User: The target is a PadR family transcriptional regulator: MAKLSPYETGELTDSIFFTLLVLIEPIHGYMIMQKVAEITNNSVIIGPATMYTTLGKMVGAGWIEEKEVDNSKKEYHITPKGEEILNRNLQQRQFLVDVAKRFLGGDLNG

The starting binder is a 66-residue minibinder: MTREEQFREMAREVLELRKEDPELFSKDIEGLVEQAMYLQELRNYGEPPNDEERELIKEILEEMLQ

Here is the predicted structure of the unmutated complex.
Amino acid sequence: MAKLSPYETGELTDSIFFTLLVLIEPIHGYMIMQKVAEITNNSVIIGPATMYTTLGKMVGAGWIEEKEVDNSKKEYHITPKGEEILNRNLQQRQFLVDVAKRFLGGDLNG
Amino acid sequence: MTREEQFREMAREVLELRKEDPELFSKDIEGLVEQAMYLQELRNYGEPPNDEERELIKEILEEMLQ
């Protein structure tokens, strides 16, 4: 029995987080991998197999929607539920940044 | 790596993914071929396999499922 997945807890991995983020605007599935690599300066790389199963699970969780567009290509776009999950995780990550800044040169200098 | 070798690697991956997440994958061969076609499209910068390549992918999957 595996531990709880991000789709059960709503605690996103980096790959899922950045996938949701780029899907604020509708884009084709093949472009998601390129966009995530681009905006993260290659610190997050998603391979095709992982991209395939991640998209399927996100659709199943209701976080994104899938539709076919011209030339039978699949396009994905974040849903309101996905936006709620993304914003929650963004707040969690901002908390981490705020804490780290206090140690690295913030309010408690010294 | 030859085209056939690439498709065999992709097909093996499809079957491993199906083992891990069976509800994401079709039980029938035609549906599985369409899912493999999409995985290959992702692997090939958005360019799906052509009809000849589709038939090769189907043959490979049928062989692996025996």

Where do they meet?

Reply: Mainly on the target's helical surface around P48, A49 and Y52, flanked by Y30, M33, K57 and the strand residues K73, K74 and Y76. The binder uses its first two helices and nearby loops. All structures and outcomes here are a model's informed guesses, not measurements.

User: Tell me what L42->N does to affinity.

Reply: It is predicted to lower it sharply. Binder L42, in helix 2, rests against target G29, Y30, M33, P48 and Y52. Asparagine yields no reliable pose, probably because a polar amide suits this greasy pocket poorly.

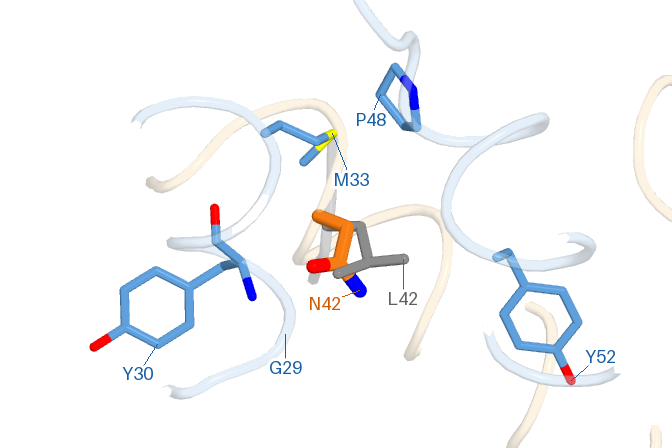
L42->N overlaid on the earlier pose near target Y30, M33 and Y52, with the old side chain gray, the new orange and target residues blue. Here and below, any dashes link polar atoms that lie close in one sampled model; the text goes by what most predictions agree on, which may be fewer bonds.

User: Does L39->Y/E41->Q enhance binding?

Reply: Yes, in the prediction. In helix 2, Y39 keeps leucine's contacts with target P48 and A49 and adds Y52. Binder E41 only grazed target K73, whereas Q41 lies against it and hydrogen-bonds to the S72 backbone. Binder E13 and L42 give up some packing. Either substitution could explain the gain, and both enter the current lead.

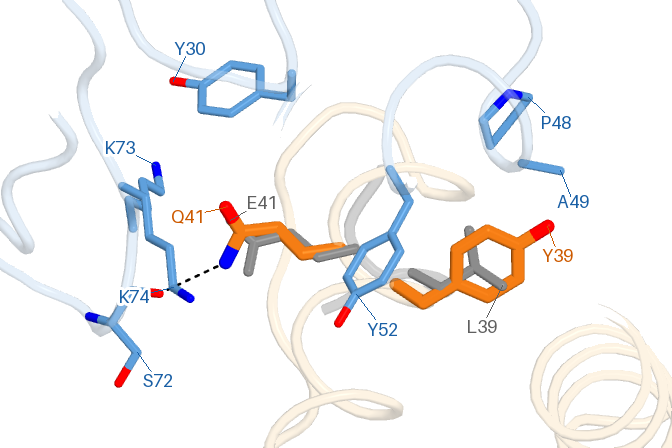
L39->Y/E41->Q beside target P48, A49, Y52, S72 and K73.

User: Compared with the current lead, does L42->F improve binding?

Reply: No, predicted binding is on a par. The ring keeps target Y30, M33 and Y52 and adds G29, P48, M51 and L55, but binder Q35 loses its hydrogen bond to Y52. The pocket seems to accept a larger hydrophobe without rewarding it, so leucine stays.

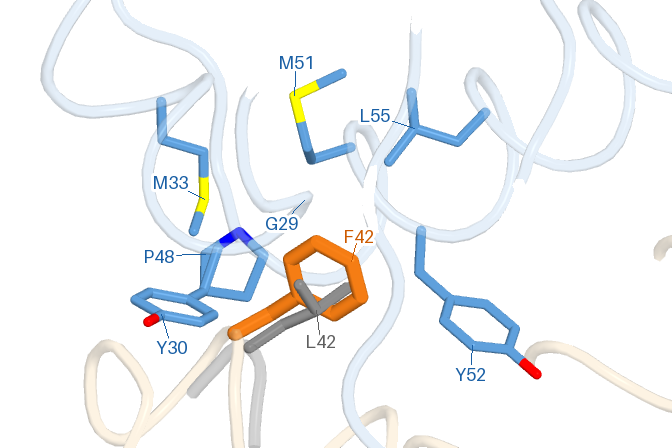
L42->F among target Y30, M33, M51, Y52 and L55.

User: What happens to binding with Y45->Q/P48->I in the binder?

Reply: It likely goes up. Both are loop positions, and residue 45 just brushes target Y30 either way. The binder's proline had no lasting contact, while I48 reaches target N71, and binder Y38 now packs against target Y76. Better packing at this edge may help, though neither substitution is isolated. This becomes the current lead.

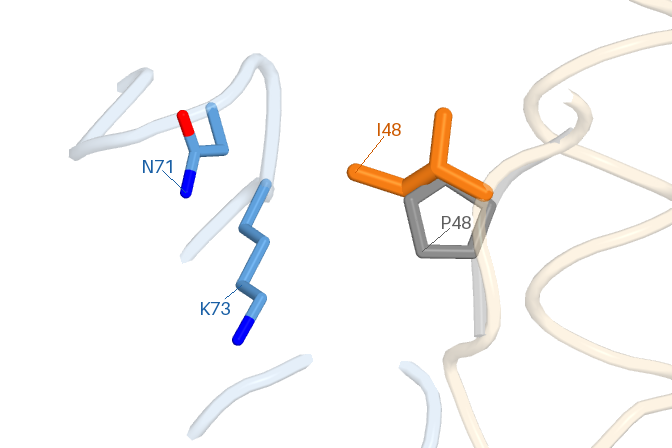
Binder P48->I near target N71 and K73.

User: Would D21->N/Y39->W make the binder hold on more firmly?

Reply: No, far less firmly in the model, which finds no convincing pose. Asparagine removes the charge behind loop residue D21's salt bridge with target K57. Tryptophan may be too bulky where Y39 fits against target P48, A49 and Y52 and hydrogen-bonds to the A49 backbone. Either could be responsible.

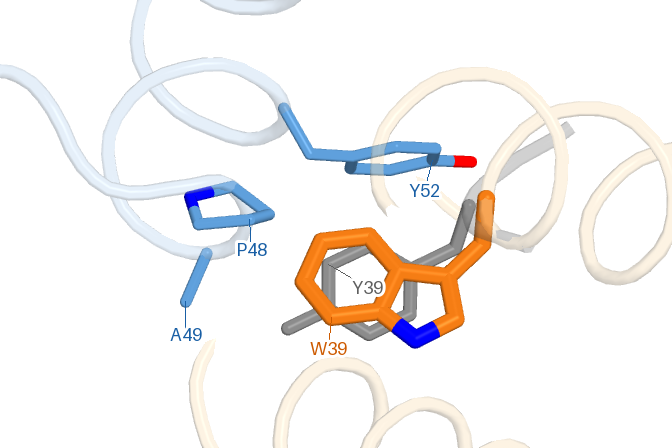
Y39->W beside target P48, A49 and Y52.

User: Tell me what Q35->N does to affinity.

Reply: It raises predicted affinity. In helix 2, Q35 hydrogen-bonded to target Y52, which the shorter asparagine hardly reaches. Binder L42 gains target M51, while binder L17 loses T53. These contacts don't clearly explain the gain, but N35 joins the current lead.

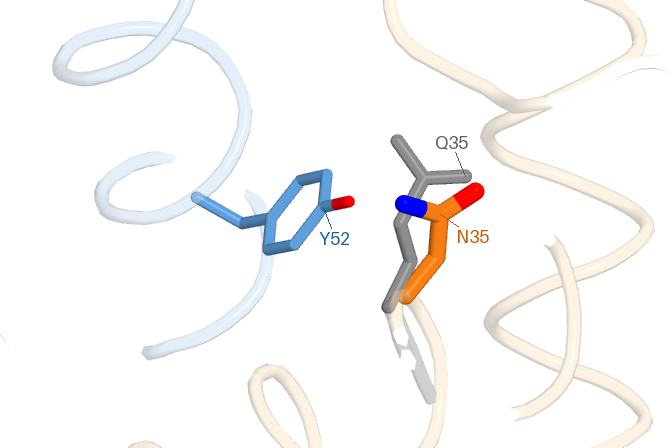
Q35->N beside target Y52.

User: Does D21->E enhance binding?

Reply: No, modelled binding is essentially unaltered. Glutamate preserves the salt bridge with target K57 and adds packing against it, suggesting that either acid serves. The current lead keeps D21.

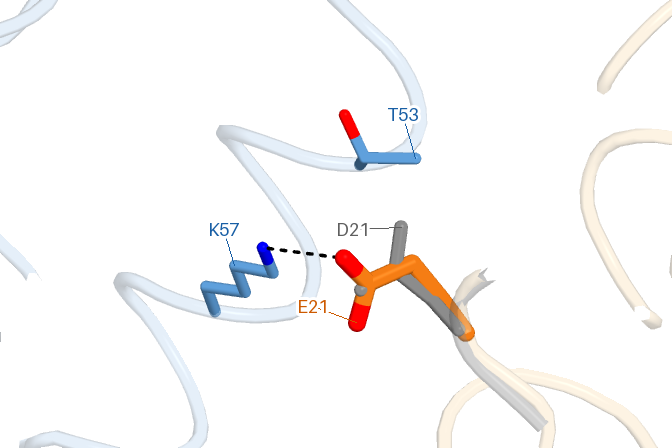
D21->E near target T53 and K57.

User: Does D21->L/F25->V improve on the current lead?

Reply: No, predicted binding declines steeply, with no dependable pose. Leucine cannot pair with target K57's charge, and valine removes the loop's aromatic ring that lay against target Y52. Both losses could matter.

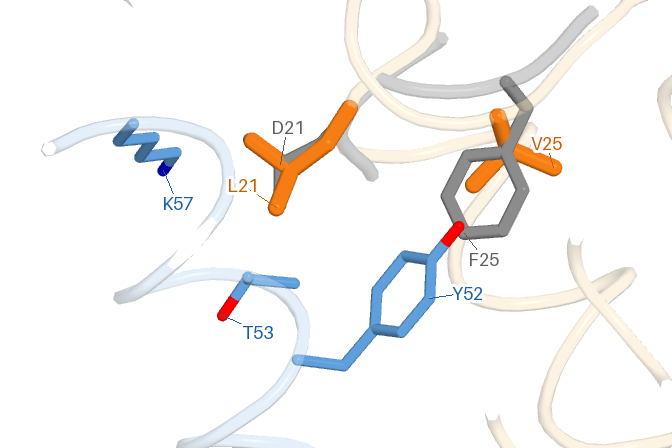
D21->L/F25->V overlaid on the earlier pose near target Y52, T53 and K57.

User: What happens to binding with L17->W?

Reply: It likely drops a long way. Binder L17, in helix 1, touches target A49. Tryptophan adds Y52, and binder I48 picks up target N71, but binder Q41 loses its hydrogen bond to the S72 backbone. The large ring may shift how the binder sits.

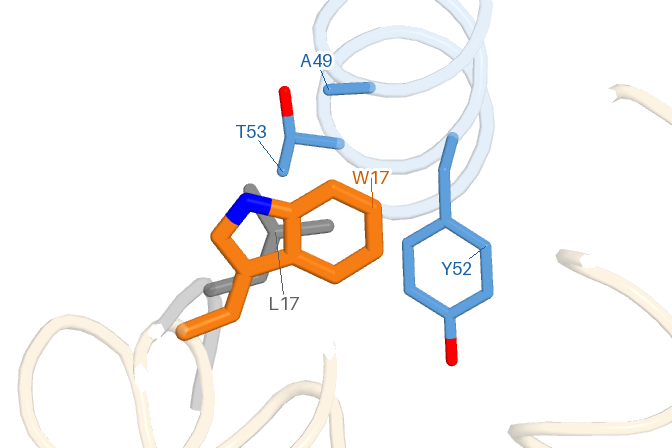
L17->W near target A49, Y52 and T53.

User: Would E23->D/L42->V give a firmer hold?

Reply: No, a much weaker one is expected. Loop residue 23 makes no steady contact as either acid. V42 keeps target M51 and picks up P48, but loses G29, Y30, M33 and Y52. Valine is probably too short for the pocket, although it isn't tested alone.

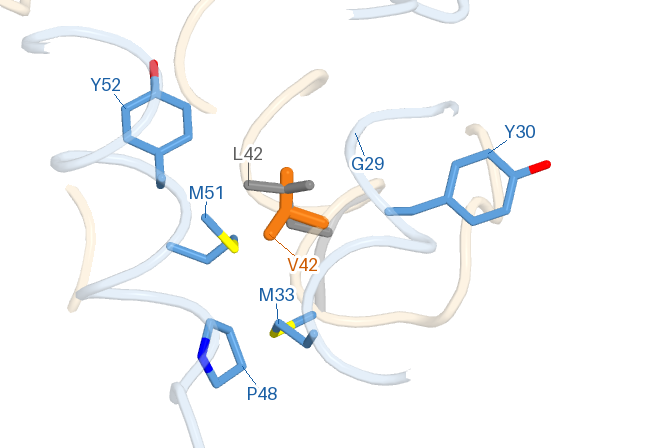
L42->V near target G29, Y30, M33, P48, M51 and Y52.

User: Tell me what E23->N does to affinity.

Reply: It leaves predicted affinity about unchanged. Neither side chain engages the target consistently, so this charge appears dispensable. The current lead keeps E23.

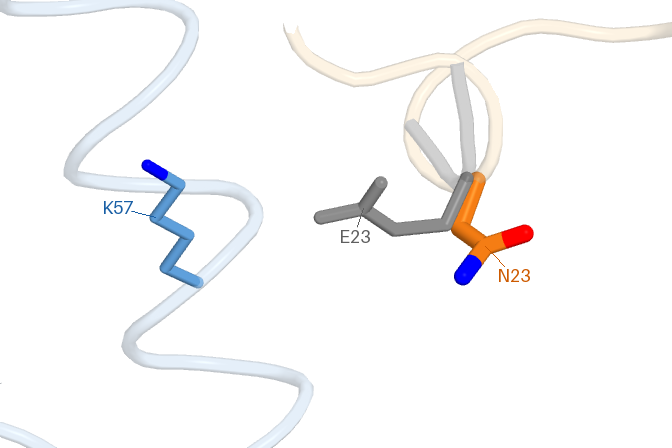
E23->N near target K57.

User: Does Y38->R/Y39->V enhance binding?

Reply: No, it reduces computed binding. Binder Y38, in helix 2, packs against target Y52, K74 and Y76 and hydrogen-bonds to Y76. Arginine keeps Y52 and bonds to the S72 backbone, but loses Y76 and brings positive charge near K74, which is plausibly unfavorable. V39 retains tyrosine's packing partners, while binder L42 loses target Y30 and M33. The two effects can't be separated.

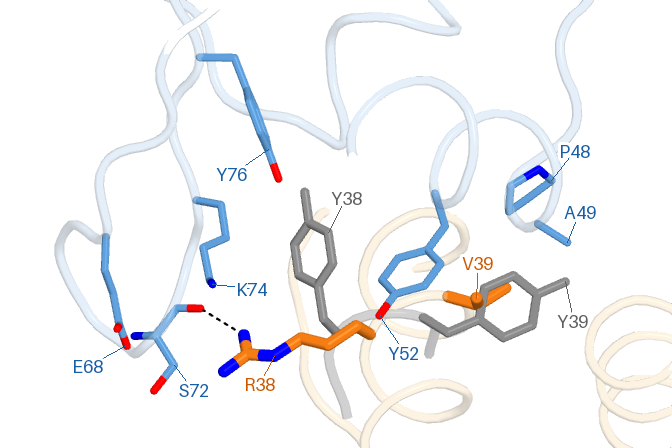
Y38->R/Y39->V near target P48, A49, Y52, S72, K74 and Y76.

User: Does N35->A/G46->S improve on the current lead?

Reply: No, predicted binding falls heavily, and no trustworthy pose emerges. Binder N35 only skims target Y52, and loop residue G46 only skims Y30, so contacts explain little. Glycine may permit a backbone turn that serine resists, but that is conjecture.

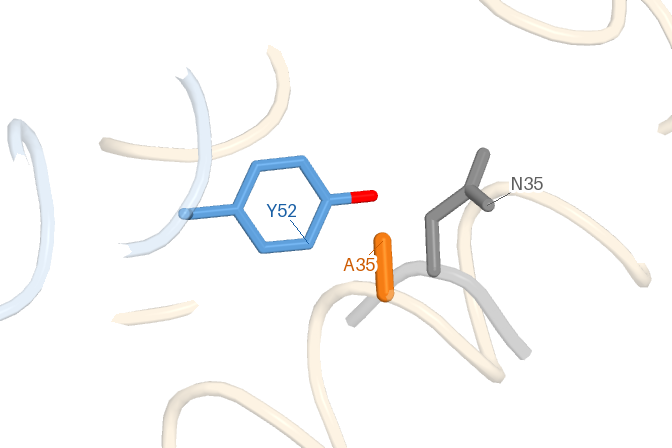
N35->A overlaid on the earlier pose beside target Y52.

User: What happens to binding with E23->R/F25->H?

Reply: It likely goes down substantially. R23 now lies against target K57, while H25 loses phenylalanine's contact with Y52. Binder D21 loses its salt bridge, and binder L24 slips from target T53 and G56 toward Y52. A positive charge beside K57, a more polar ring, or both may unsettle this loop.

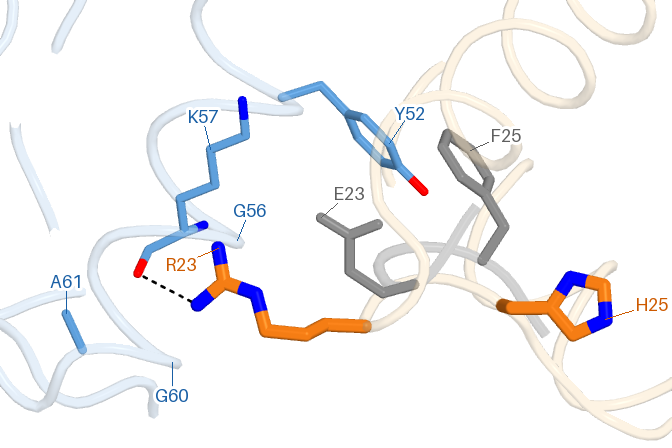
E23->R/F25->H near target Y52, G56 and K57.

User: Would Y39->R/R43->M make the binder grip more firmly?

Reply: No, much less firmly by prediction, with no credible pose. Arginine puts charge where Y39 covers the largely nonpolar target patch of P48, A49 and Y52, which may be costly. Methionine replaces R43, which leans on target P48 from helix 2, and could also contribute.

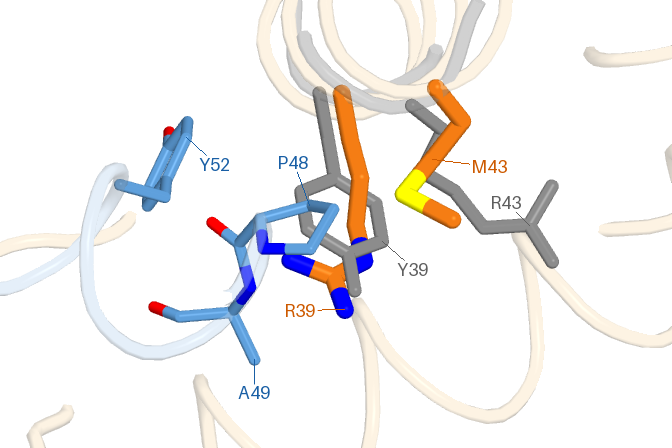
Y39->R/R43->M overlaid on the earlier pose near target P48, A49 and Y52.

User: Tell me what L17->F/L42->V does to affinity.

Reply: It lowers expected affinity greatly, leaving no well-defined pose. Phenylalanine adds bulk where L17 meets target A49, and valine shortens the side chain that reached target G29, Y30, M33, M51 and Y52. Both echo earlier setbacks at these positions, so neither can be singled out.

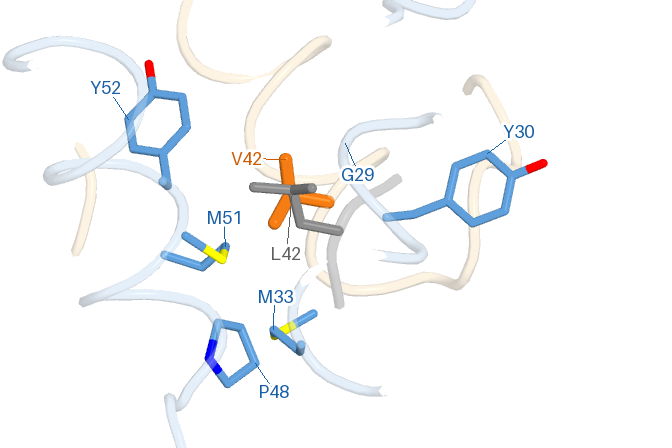
L42->V near target Y30, M33, M51 and Y52.

User: Which design comes out best?

Reply: The one carrying Q35->N/L39->Y/E41->Q/Y45->Q/P48->I. It has a confidently modelled interface and is predicted to bind far better than the start.

Its sequence is: MTREEQFREMAREVLELRKEDPELFSKDIEGLVENAMYYQQLRNQGEIPNDEERELIKEILEEMLQ

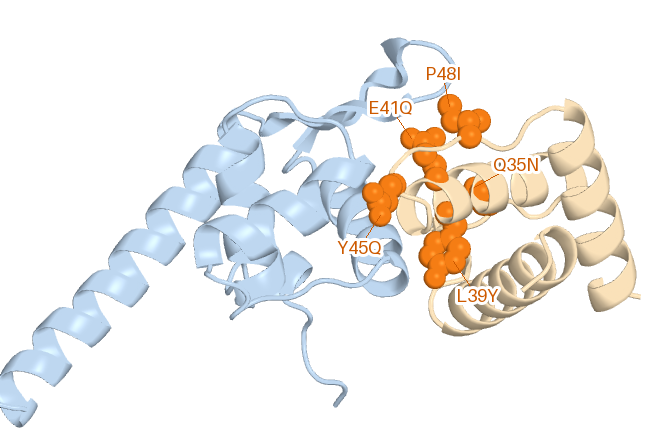
The final complex, with the target pale blue, the binder pale orange and side chains that differ from the start as orange spheres.

User: What does this target want from a binder?

Reply: The predictions favor nonpolar packing around target Y52, with polar contacts at the edges. Binder position 42 wants leucine or phenylalanine in the pocket by target Y30, M33 and M51. Binder F25, Y38 and Y39 surround Y52 with rings, and Y38 also hydrogen-bonds to target Y76. An acid at binder 21 pairs with target K57, beside binder L24, while binder L17 and R43 cover target A49 and P48. Asparagine is preferred to glutamine at binder 35. Binder Q41 and I48 engage target S72 and K73, though each arrived with another substitution.

The predictions argue against asparagine at binder 42 and tryptophan at 17. Less certainly, since these come from paired substitutions, they disfavor valine at 42, phenylalanine at 17, losing the acid at 21 or the phenylalanine at 25, tryptophan or arginine at 39, and arginine near target K57 or K74.